# What Does the Imm33 Domain Protein Want from a Binder?

The target is an Imm33 domain-containing protein from Enterovibrio, possibly one domain of it: MTQHTELNGNSSHSPILLGYVIVNKKLIDDGKSIGYFYRETPDSSEDSGWRFFTGEETQEFVDNAENFVLYSASKLAALHPAILPFLGLNAPVELEWYEDDYVLVEEA

The starting binder is a 72-residue miniprotein: QIYGRISKMWFVRDMRLFLRERGIRASRRTLEVAREELIDVFYRKDGPDAPPIPYEELFERYEDDLIAIVRQ

Folding the sequences together gives this model.
Amino acid sequence: MTQHTELNGNSSHSPILLGYVIVNKKLIDDGKSIGYFYRETPDSSEDSGWRFFTGEETQEFVDNAENFVLYSASKLAALHPAILPFLGLNAPVELEWYEDDYVLVEEA
Amino acid sequence: QIYGRISKMWFVRDMRLFLRERGIRASRRTLEVAREELIDVFYRKDGPDAPPIPYEELFERYEDDLIAIVRQ
């Protein structure tokens, strides 16, 4: 399904309207910081398409679905407010932590 | 399947980081194609029954093939 985004993007900036994200449980339970996140085309209208990581996971960790949880986008933004400015970006988009800010992973 | 896409995305991310250290940039689409081709190179050269190896070792062992794939 293609992303359904308002032209002005206003509704996609509100985390309550985004629904759910997929997130590494350590970002919720262990106080780890978000080092990488991306948005892909969602699977359903309730899925925002956003996926969140520490950025230091091994492939083995990522391959284990039990390490991830569906979580409210608004609740995650409350825990990690630095992601708020980016939640309205349309898929596909990737962000990584570099030095002191999140930067877009550019396509060449 | 959503978790299969996450696994593929992570592979592509590691590949991007490896190439960035070498001054090489590529789009996500290019890297997704390169992933499939590099896996084919691995099994062609190491054998169809070769056990999986860590991505760092895969990228280093076949660095020249990876760069050639990305630059085509």

Where does the binder sit? Mostly through its first helix, which lies against target strands carrying I22, Y36, Y38, R51, F53, E94 and E96, and a target helix carrying Q59, V62, D63 and A65. Greasy and aromatic target residues share this site with many acidic ones. At the start, binder W10 packs among Y36, F53 and V62, while binder R5, R16 and R20 form salt bridges with target acids.

How is any of this known? Every structure and every verdict on binding here is computed, and nothing has been measured in a laboratory.

## Around Y36 and the E96 edge

What does the swap L17Y do, at a helix position with no steady target contact? It is predicted to be harmless, neither ahead nor behind, so the working design keeps L17. The new tyrosine hydrogen-bonds to target E96, but binder R28 loses its packing on P92. The gain and the loss may roughly cancel.

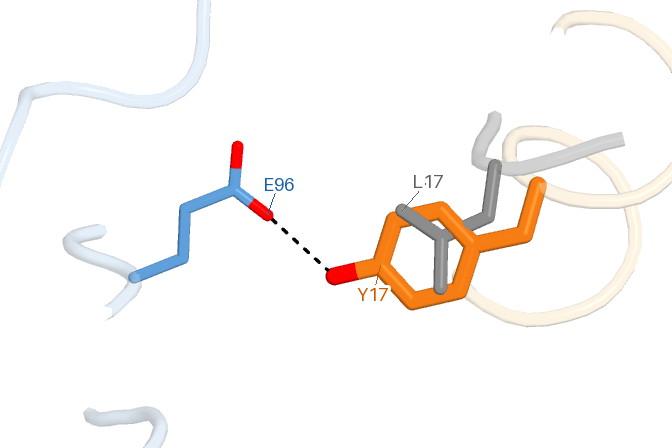
Close-up of L17Y near target E96, with the old side chain gray, the new one orange and the target's residues blue. These views use one predicted model apiece and draw its polar contacts as dashes; the discussion ignores those that don't recur across predictions.

What if R13, which packs on target Y36 and G55 and hydrogen-bonds through its side chain to the backbone of G55, becomes histidine? The R13H candidate comes out ahead in the prediction and becomes the working design. H13 keeps only the packing on Y36. Nearby, binder I6 gains contact with R51 and F11 with Q59, while R28 loses P92. Those neighboring gains may matter, but the contacts explain the result only in part.

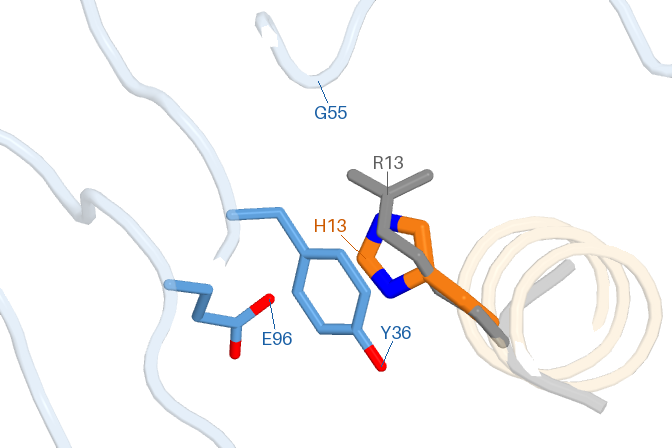
Close-up of R13H, with target residues Y36, G55 and E96.

## The helix face at A65 and F68

What does Y3H change, where the working design's tyrosine packs on target A65? The modelled interaction gets stronger, and the swap is carried forward. H3 packs on both A65 and F68, and its side chain hydrogen-bonds to the backbone of V62. Elsewhere, binder R25 loses its salt bridge with E106. A side chain smaller than tyrosine may simply suit this spot better.

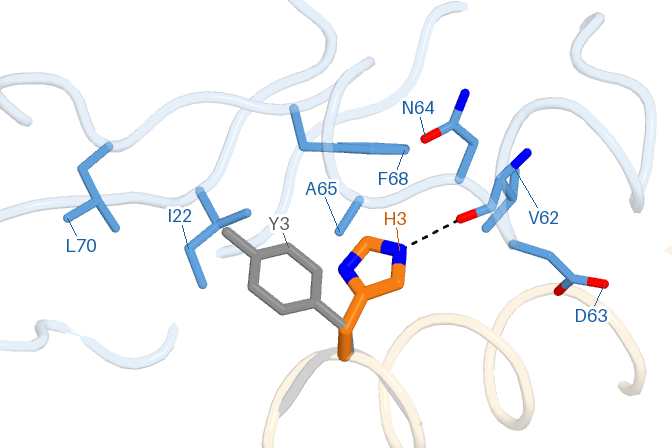
Close-up of Y3H, with target residues including V62, A65 and F68.

## G55 and the acidic E94 and E96

Does arginine do better at position 13 now that H3 is in place? H13R is expected to hurt, and by a wide margin, so histidine stays. R13 regains G55, both by packing and by a side-chain hydrogen bond to its backbone, and H3 gains a bond to the backbone of D63. But I6 loses R51, and F11 loses both its packing on Q59 and its backbone hydrogen bond to it. The losses among the neighbors may outweigh the local gain.

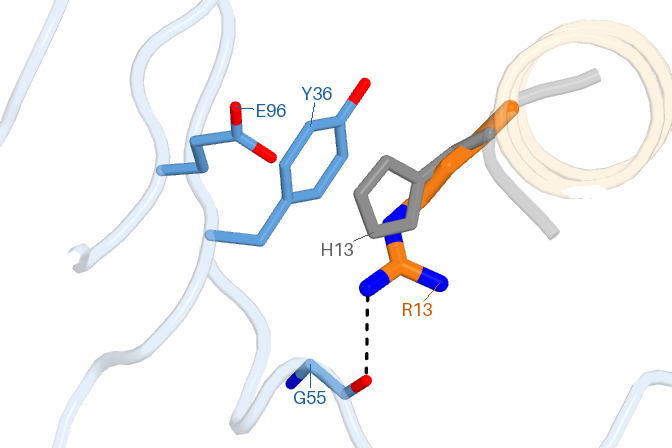
Close-up of H13R, with target residues Y36, G55 and E96.

Can R16, which forms a salt bridge with target E94 and packs on V105, be replaced by glutamine? R16Q falls far behind in the prediction and is dropped. Q16 does little more than graze V105. Glutamine carries no charge, so it probably cannot replace arginine's attraction to the acid.

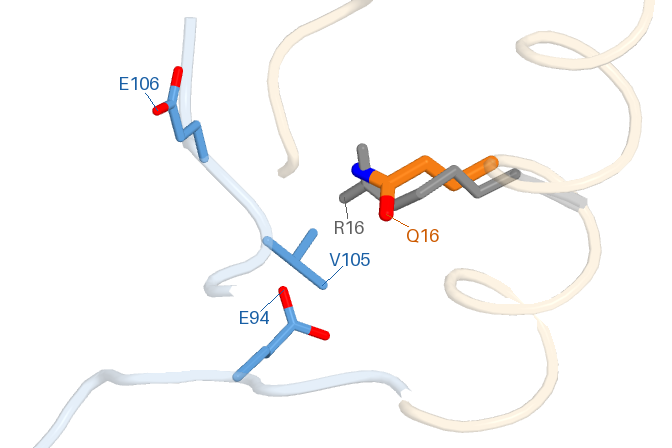
Close-up of R16Q, with target residues E94, V105 and E106.

What happens when W10Y + H13R + Y55S + D65E arrive together? This candidate is predicted to be helpful, and all four swaps enter the working design. W10 packs on Y36, F53, G55, E57, Q59 and V62; Y10 gives up G55 and Q59 as packing partners but hydrogen-bonds to E57's side chain and to the backbones of G55 and E57. R13 regains G55 and adds a salt bridge with E96, which R16 now also reaches. In exchange, R20 loses E96 and R28 loses E94. S55 only grazes Q59, where Y55 packed, and position 65 has no steady contact either way. Tyrosine's mix of ring and hydroxyl may suit position 10, but the four effects cannot be separated. H13R alone, beside W10, was far behind.

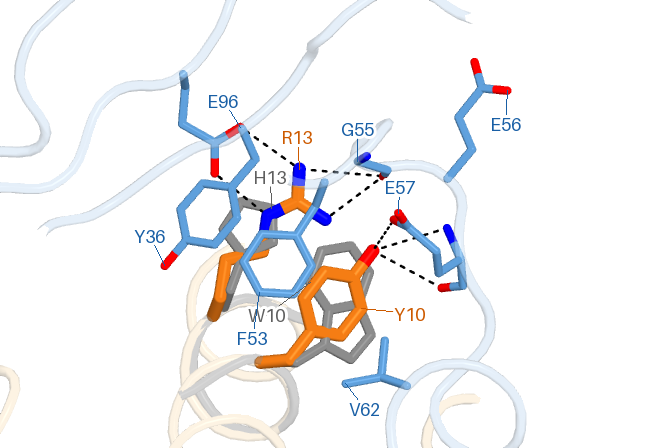
Close-up of W10Y and H13R, with target residues including Y36, F53, G55, E57 and E96.

And F11L + R16G + A26L + S55M? The modelled interaction gets much weaker, and none of the four is kept. L11 retains both the packing on Q59 and the backbone hydrogen bond to it. G16 loses R16's salt bridge with E96 and its packing on V105. L26 and M55 lose the light touches that A26 and S55 had on A108 and Q59. The missing charge at position 16 is a likely contributor, though the group hides each swap's share.

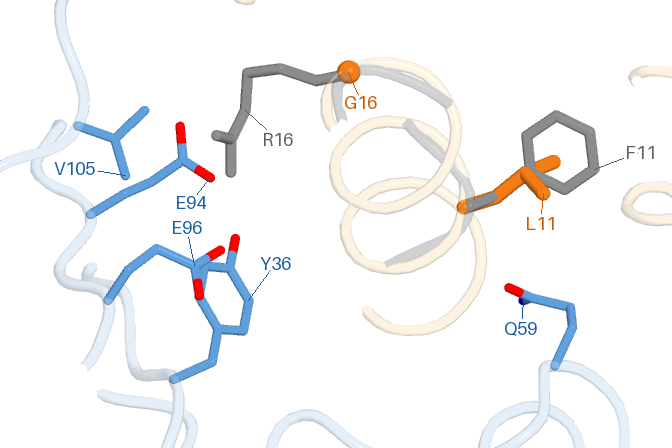
Close-up of F11L and R16G, with target residues including Q59, E94, E96 and V105.

## From A65 across to E40 and D43

Does position 3 need histidine's polarity? H3M is predicted to be harmless, about level with the working design, which keeps H3. Methionine loses the hydrogen bond to the backbone of V62 but still packs on A65 and F68, while R28 gains a salt bridge with E94. The retained packing may be enough to hold the prediction level.

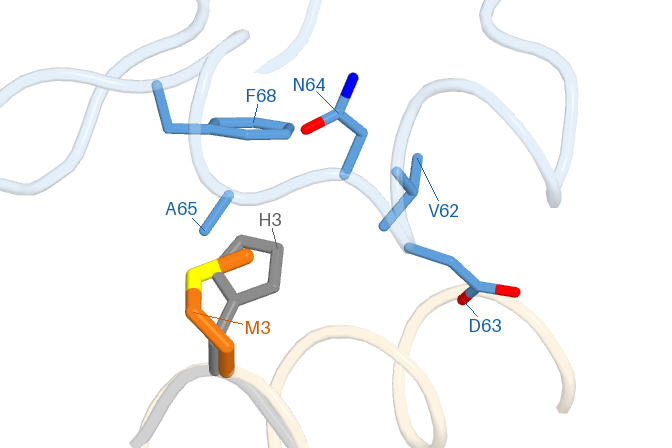
Close-up of H3M, with target residues including V62, A65 and F68.

What if R13, now touching Y36, G55 and E96, becomes leucine? R13L is expected to hurt badly, and R13 stays. The model no longer settles on a reliable placement for the binder, so there are no new contacts to interpret. Leucine cannot form arginine's salt bridge or side-chain hydrogen bond, which may be part of the reason.

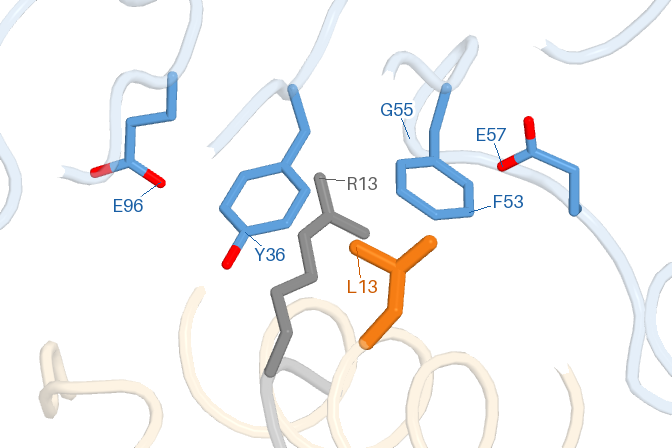
Close-up of R13L, with target residues including Y36, G55 and E96.

How does the E40 and D43 corner respond to R5F? The candidate comes out behind in the prediction, and R5 stays. Arginine forms salt bridges with both acids, despite the like charge of nearby target R51. F5 makes only light contact with Y38 and E40. Phenylalanine has no charge to offer the acids, which probably accounts for the loss.

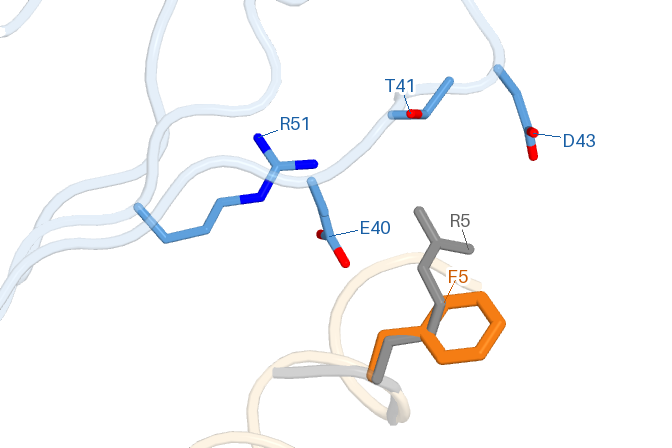
Close-up of R5F, with target residues E40, T41, D43 and R51.

What about M9N + Y10M + R16Y + A26V? The group is predicted to be strongly harmful, and the working design is unchanged. N9 hydrogen-bonds to Y36 and keeps Y38 but loses E94. M10 still packs on Y36, F53 and V62 but loses E57 and all of Y10's hydrogen bonds. Y16 keeps V105 without the salt bridge to E96, and V26 loses A26's faint touch on A108. R13 also loses E96, although H3 gains D63, R20 gains E96 and R28 gains E94. Lost polar and charged contacts may dominate, but no single swap can be blamed.

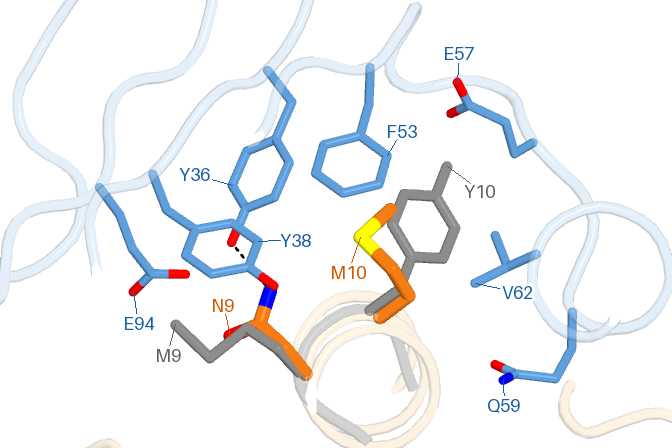
Close-up of Y10M and M9N, with target residues including Y36, Y38, F53, E57 and E94.

Can H3M + R5Q + M9F + S27G be tolerated together? The prediction barely moves, so the group looks harmless and the working design stands. M3 keeps A65 and F68 without the bond to V62's backbone. Q5 trades two salt bridges for a hydrogen bond to E40. F9 packs on Y38 and E94 just as M9 does, G27 keeps the faint touches on E107 and A108, and R28 gains E94. Glutamine's polarity may soften the loss of charge at position 5.

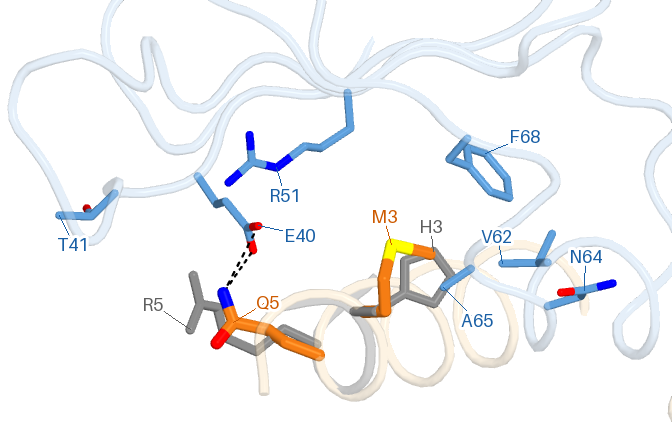
Close-up of H3M and R5Q, with target residues including E40, R51, V62, A65 and F68.

What follows from I2L + H3Y + E37R + S55Y? This candidate is expected to hurt, and it is set aside. L2 packs on I22, where I2 only brushes several residues, and Y55 packs on Q59 again. Y3 keeps A65 but loses F68 and the bond to V62's backbone; position 37 touches nothing steadily before or after. Tyrosine's size at position 3 may be a poor fit, though the grouping leaves that unproven.

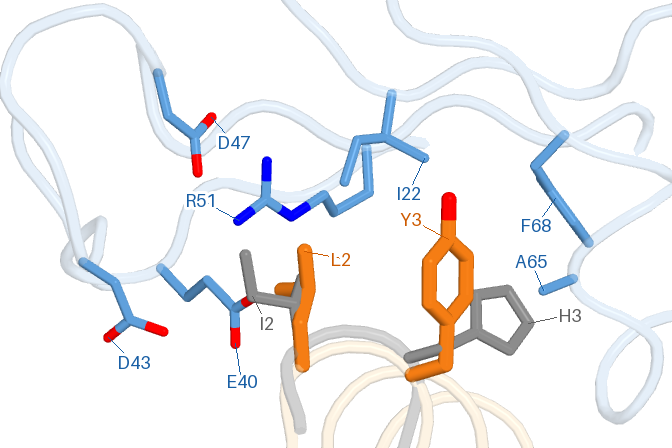
Close-up of H3Y and I2L, with target residues including I22, D47, R51, A65 and F68.

## The strands from I22 to F53 and E96

Is isoleucine's full size needed at position 6, where it packs on I22, R51 and F53? I6V makes almost no difference in the prediction, and I6 is retained. Valine loses I22 but holds R51 and F53. It is still a compact greasy side chain, which may be all this position requires.

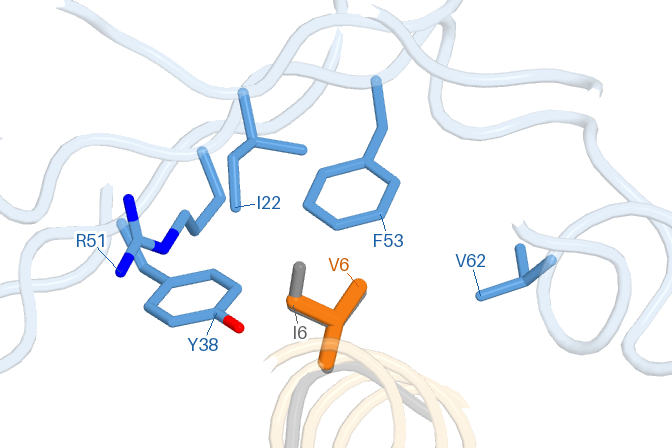
Close-up of I6V, with target residues including I22, R51 and F53.

What does Y10V reveal about position 10 on its own? The modelled interaction gets weaker, and Y10 stays. V10 packs only on F53 and V62, losing Y36, E57 and the hydrogen bonds to E57 and to the backbones of G55 and E57. I2 gains I22 and S7 gains a hydrogen bond to Q59, but I6 loses R51 and F11 loses its backbone bond to Q59. Valine has neither ring nor hydroxyl, a likely reason for the drop.

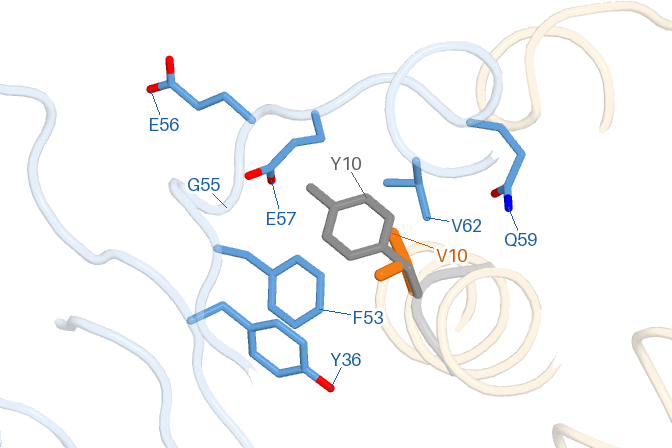
Close-up of Y10V, with target residues including Y36, F53, G55, E57 and V62.

And Y10H + R13L + D14R + R16Y? The candidate lands far behind in the prediction and is not adopted. The binder now sits differently on the target. H10 packs on V62 and F68 and bonds to V62's backbone; L13 packs on Y36, F53 and V62. R14 packs on Q59, V62 and D63, with a salt bridge to D63 and a backbone hydrogen bond to Q59, while Y16 packs on and hydrogen-bonds to E96. These contacts do not explain the poor result, and the shifted placement prevents a position-by-position reading.

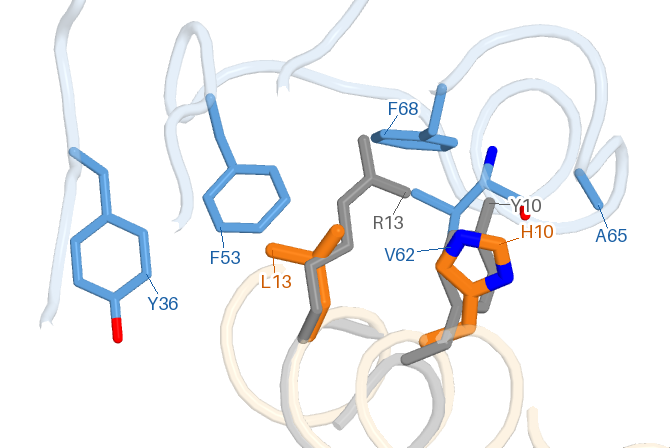
Close-up of Y10H and R13L, with the old binder laid onto the new pose and target residues including Y36, F53, V62 and F68.

What if the charge at position 13 is reversed, with R13E? The swap is predicted to be severely harmful, and R13 remains. Again the model finds no dependable placement, so new contacts cannot be read. R13 forms a salt bridge with E96; glutamate would bring a like charge toward that acid, a plausible source of trouble.

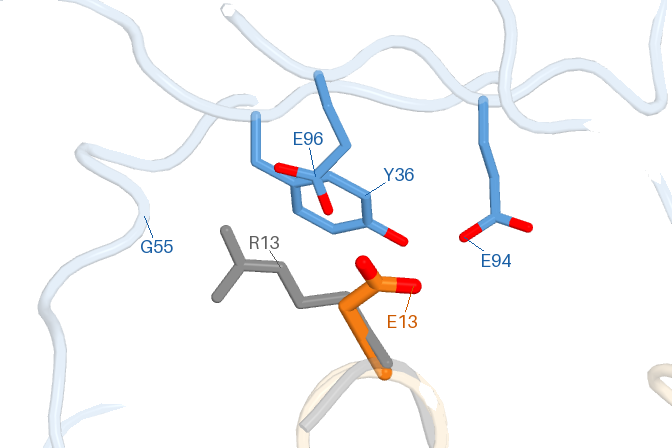
Close-up of R13E laid onto the earlier design's pose, with target residues Y36, G55, E94 and E96.

Can lysine replace I2, which only brushes I22, E40, D43, D47 and R51? I2K comes out level in the prediction, and I2 is kept. K2 packs on I22 and forms a salt bridge with D47, but its charge also lies near R51; R28 gains E94. Attraction and repulsion may largely offset each other.

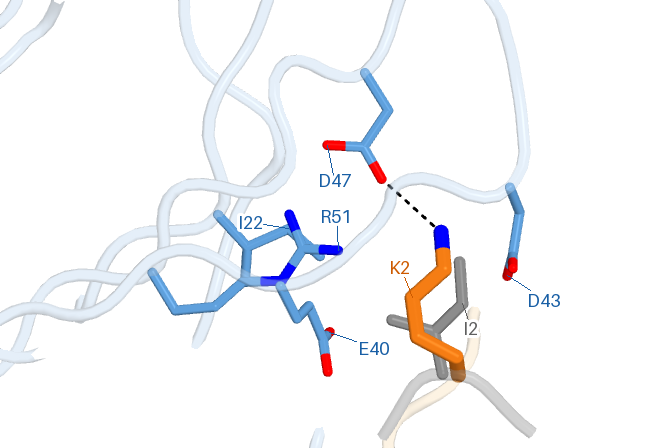
Close-up of I2K, with target residues I22, E40, D43, D47 and R51.

So which design finishes best? It is the working design formed by Y3H and then W10Y + H13R + Y55S + D65E. Position 13 has returned to its original arginine, leaving Y3H, W10Y, Y55S and D65E as the differences from the start. It is predicted to be far ahead of the starting design, with a confident modelled interface: QIHGRISKMYFVRDMRLFLRERGIRASRRTLEVAREELIDVFYRKDGPDAPPIPSEELFERYEDELIAIVRQ

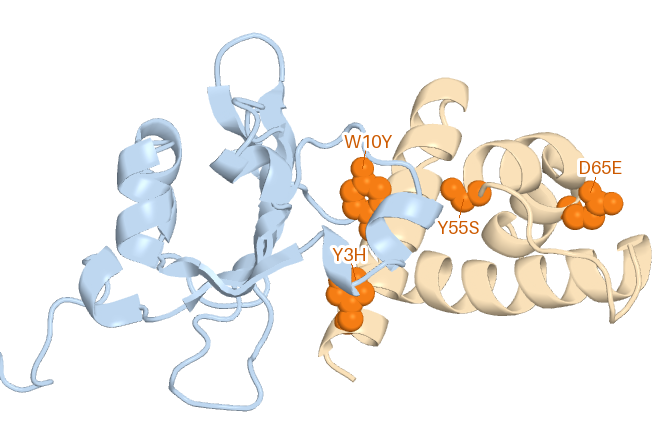
The whole final complex, with the target pale blue, the binder pale orange, and side chains that differ from the start shown as orange spheres.

## What this target wants

Which positions carry the interface? The predictions favor a first helix that mixes greasy packing with well-placed positive charge. Position 16 wants arginine facing E94 and E96: glutamine alone falls far behind, as do the groups containing glycine or tyrosine there. Position 5 favors arginine near E40 and D43; phenylalanine hurts, while glutamine is tolerated within a group.

Which position depends on its surroundings? Position 13 does. Histidine beats arginine beside W10, yet arginine belongs to the better group with Y10, where leucine and glutamate each fail badly.

Where do rings and grease belong? Position 10 favors tyrosine, which packs and hydrogen-bonds; valine alone is worse, and methionine and histidine appear only in failing groups. Position 3 favors histidine, with methionine about equal and tyrosine less suitable. Position 6 accepts isoleucine or valine, and position 9 accepts methionine or, within a group, phenylalanine.

What should be avoided? Chiefly, losing positive charge opposite the target's acids, or placing negative charge there. A new contact is also no guarantee: several candidates gain one without any predicted benefit.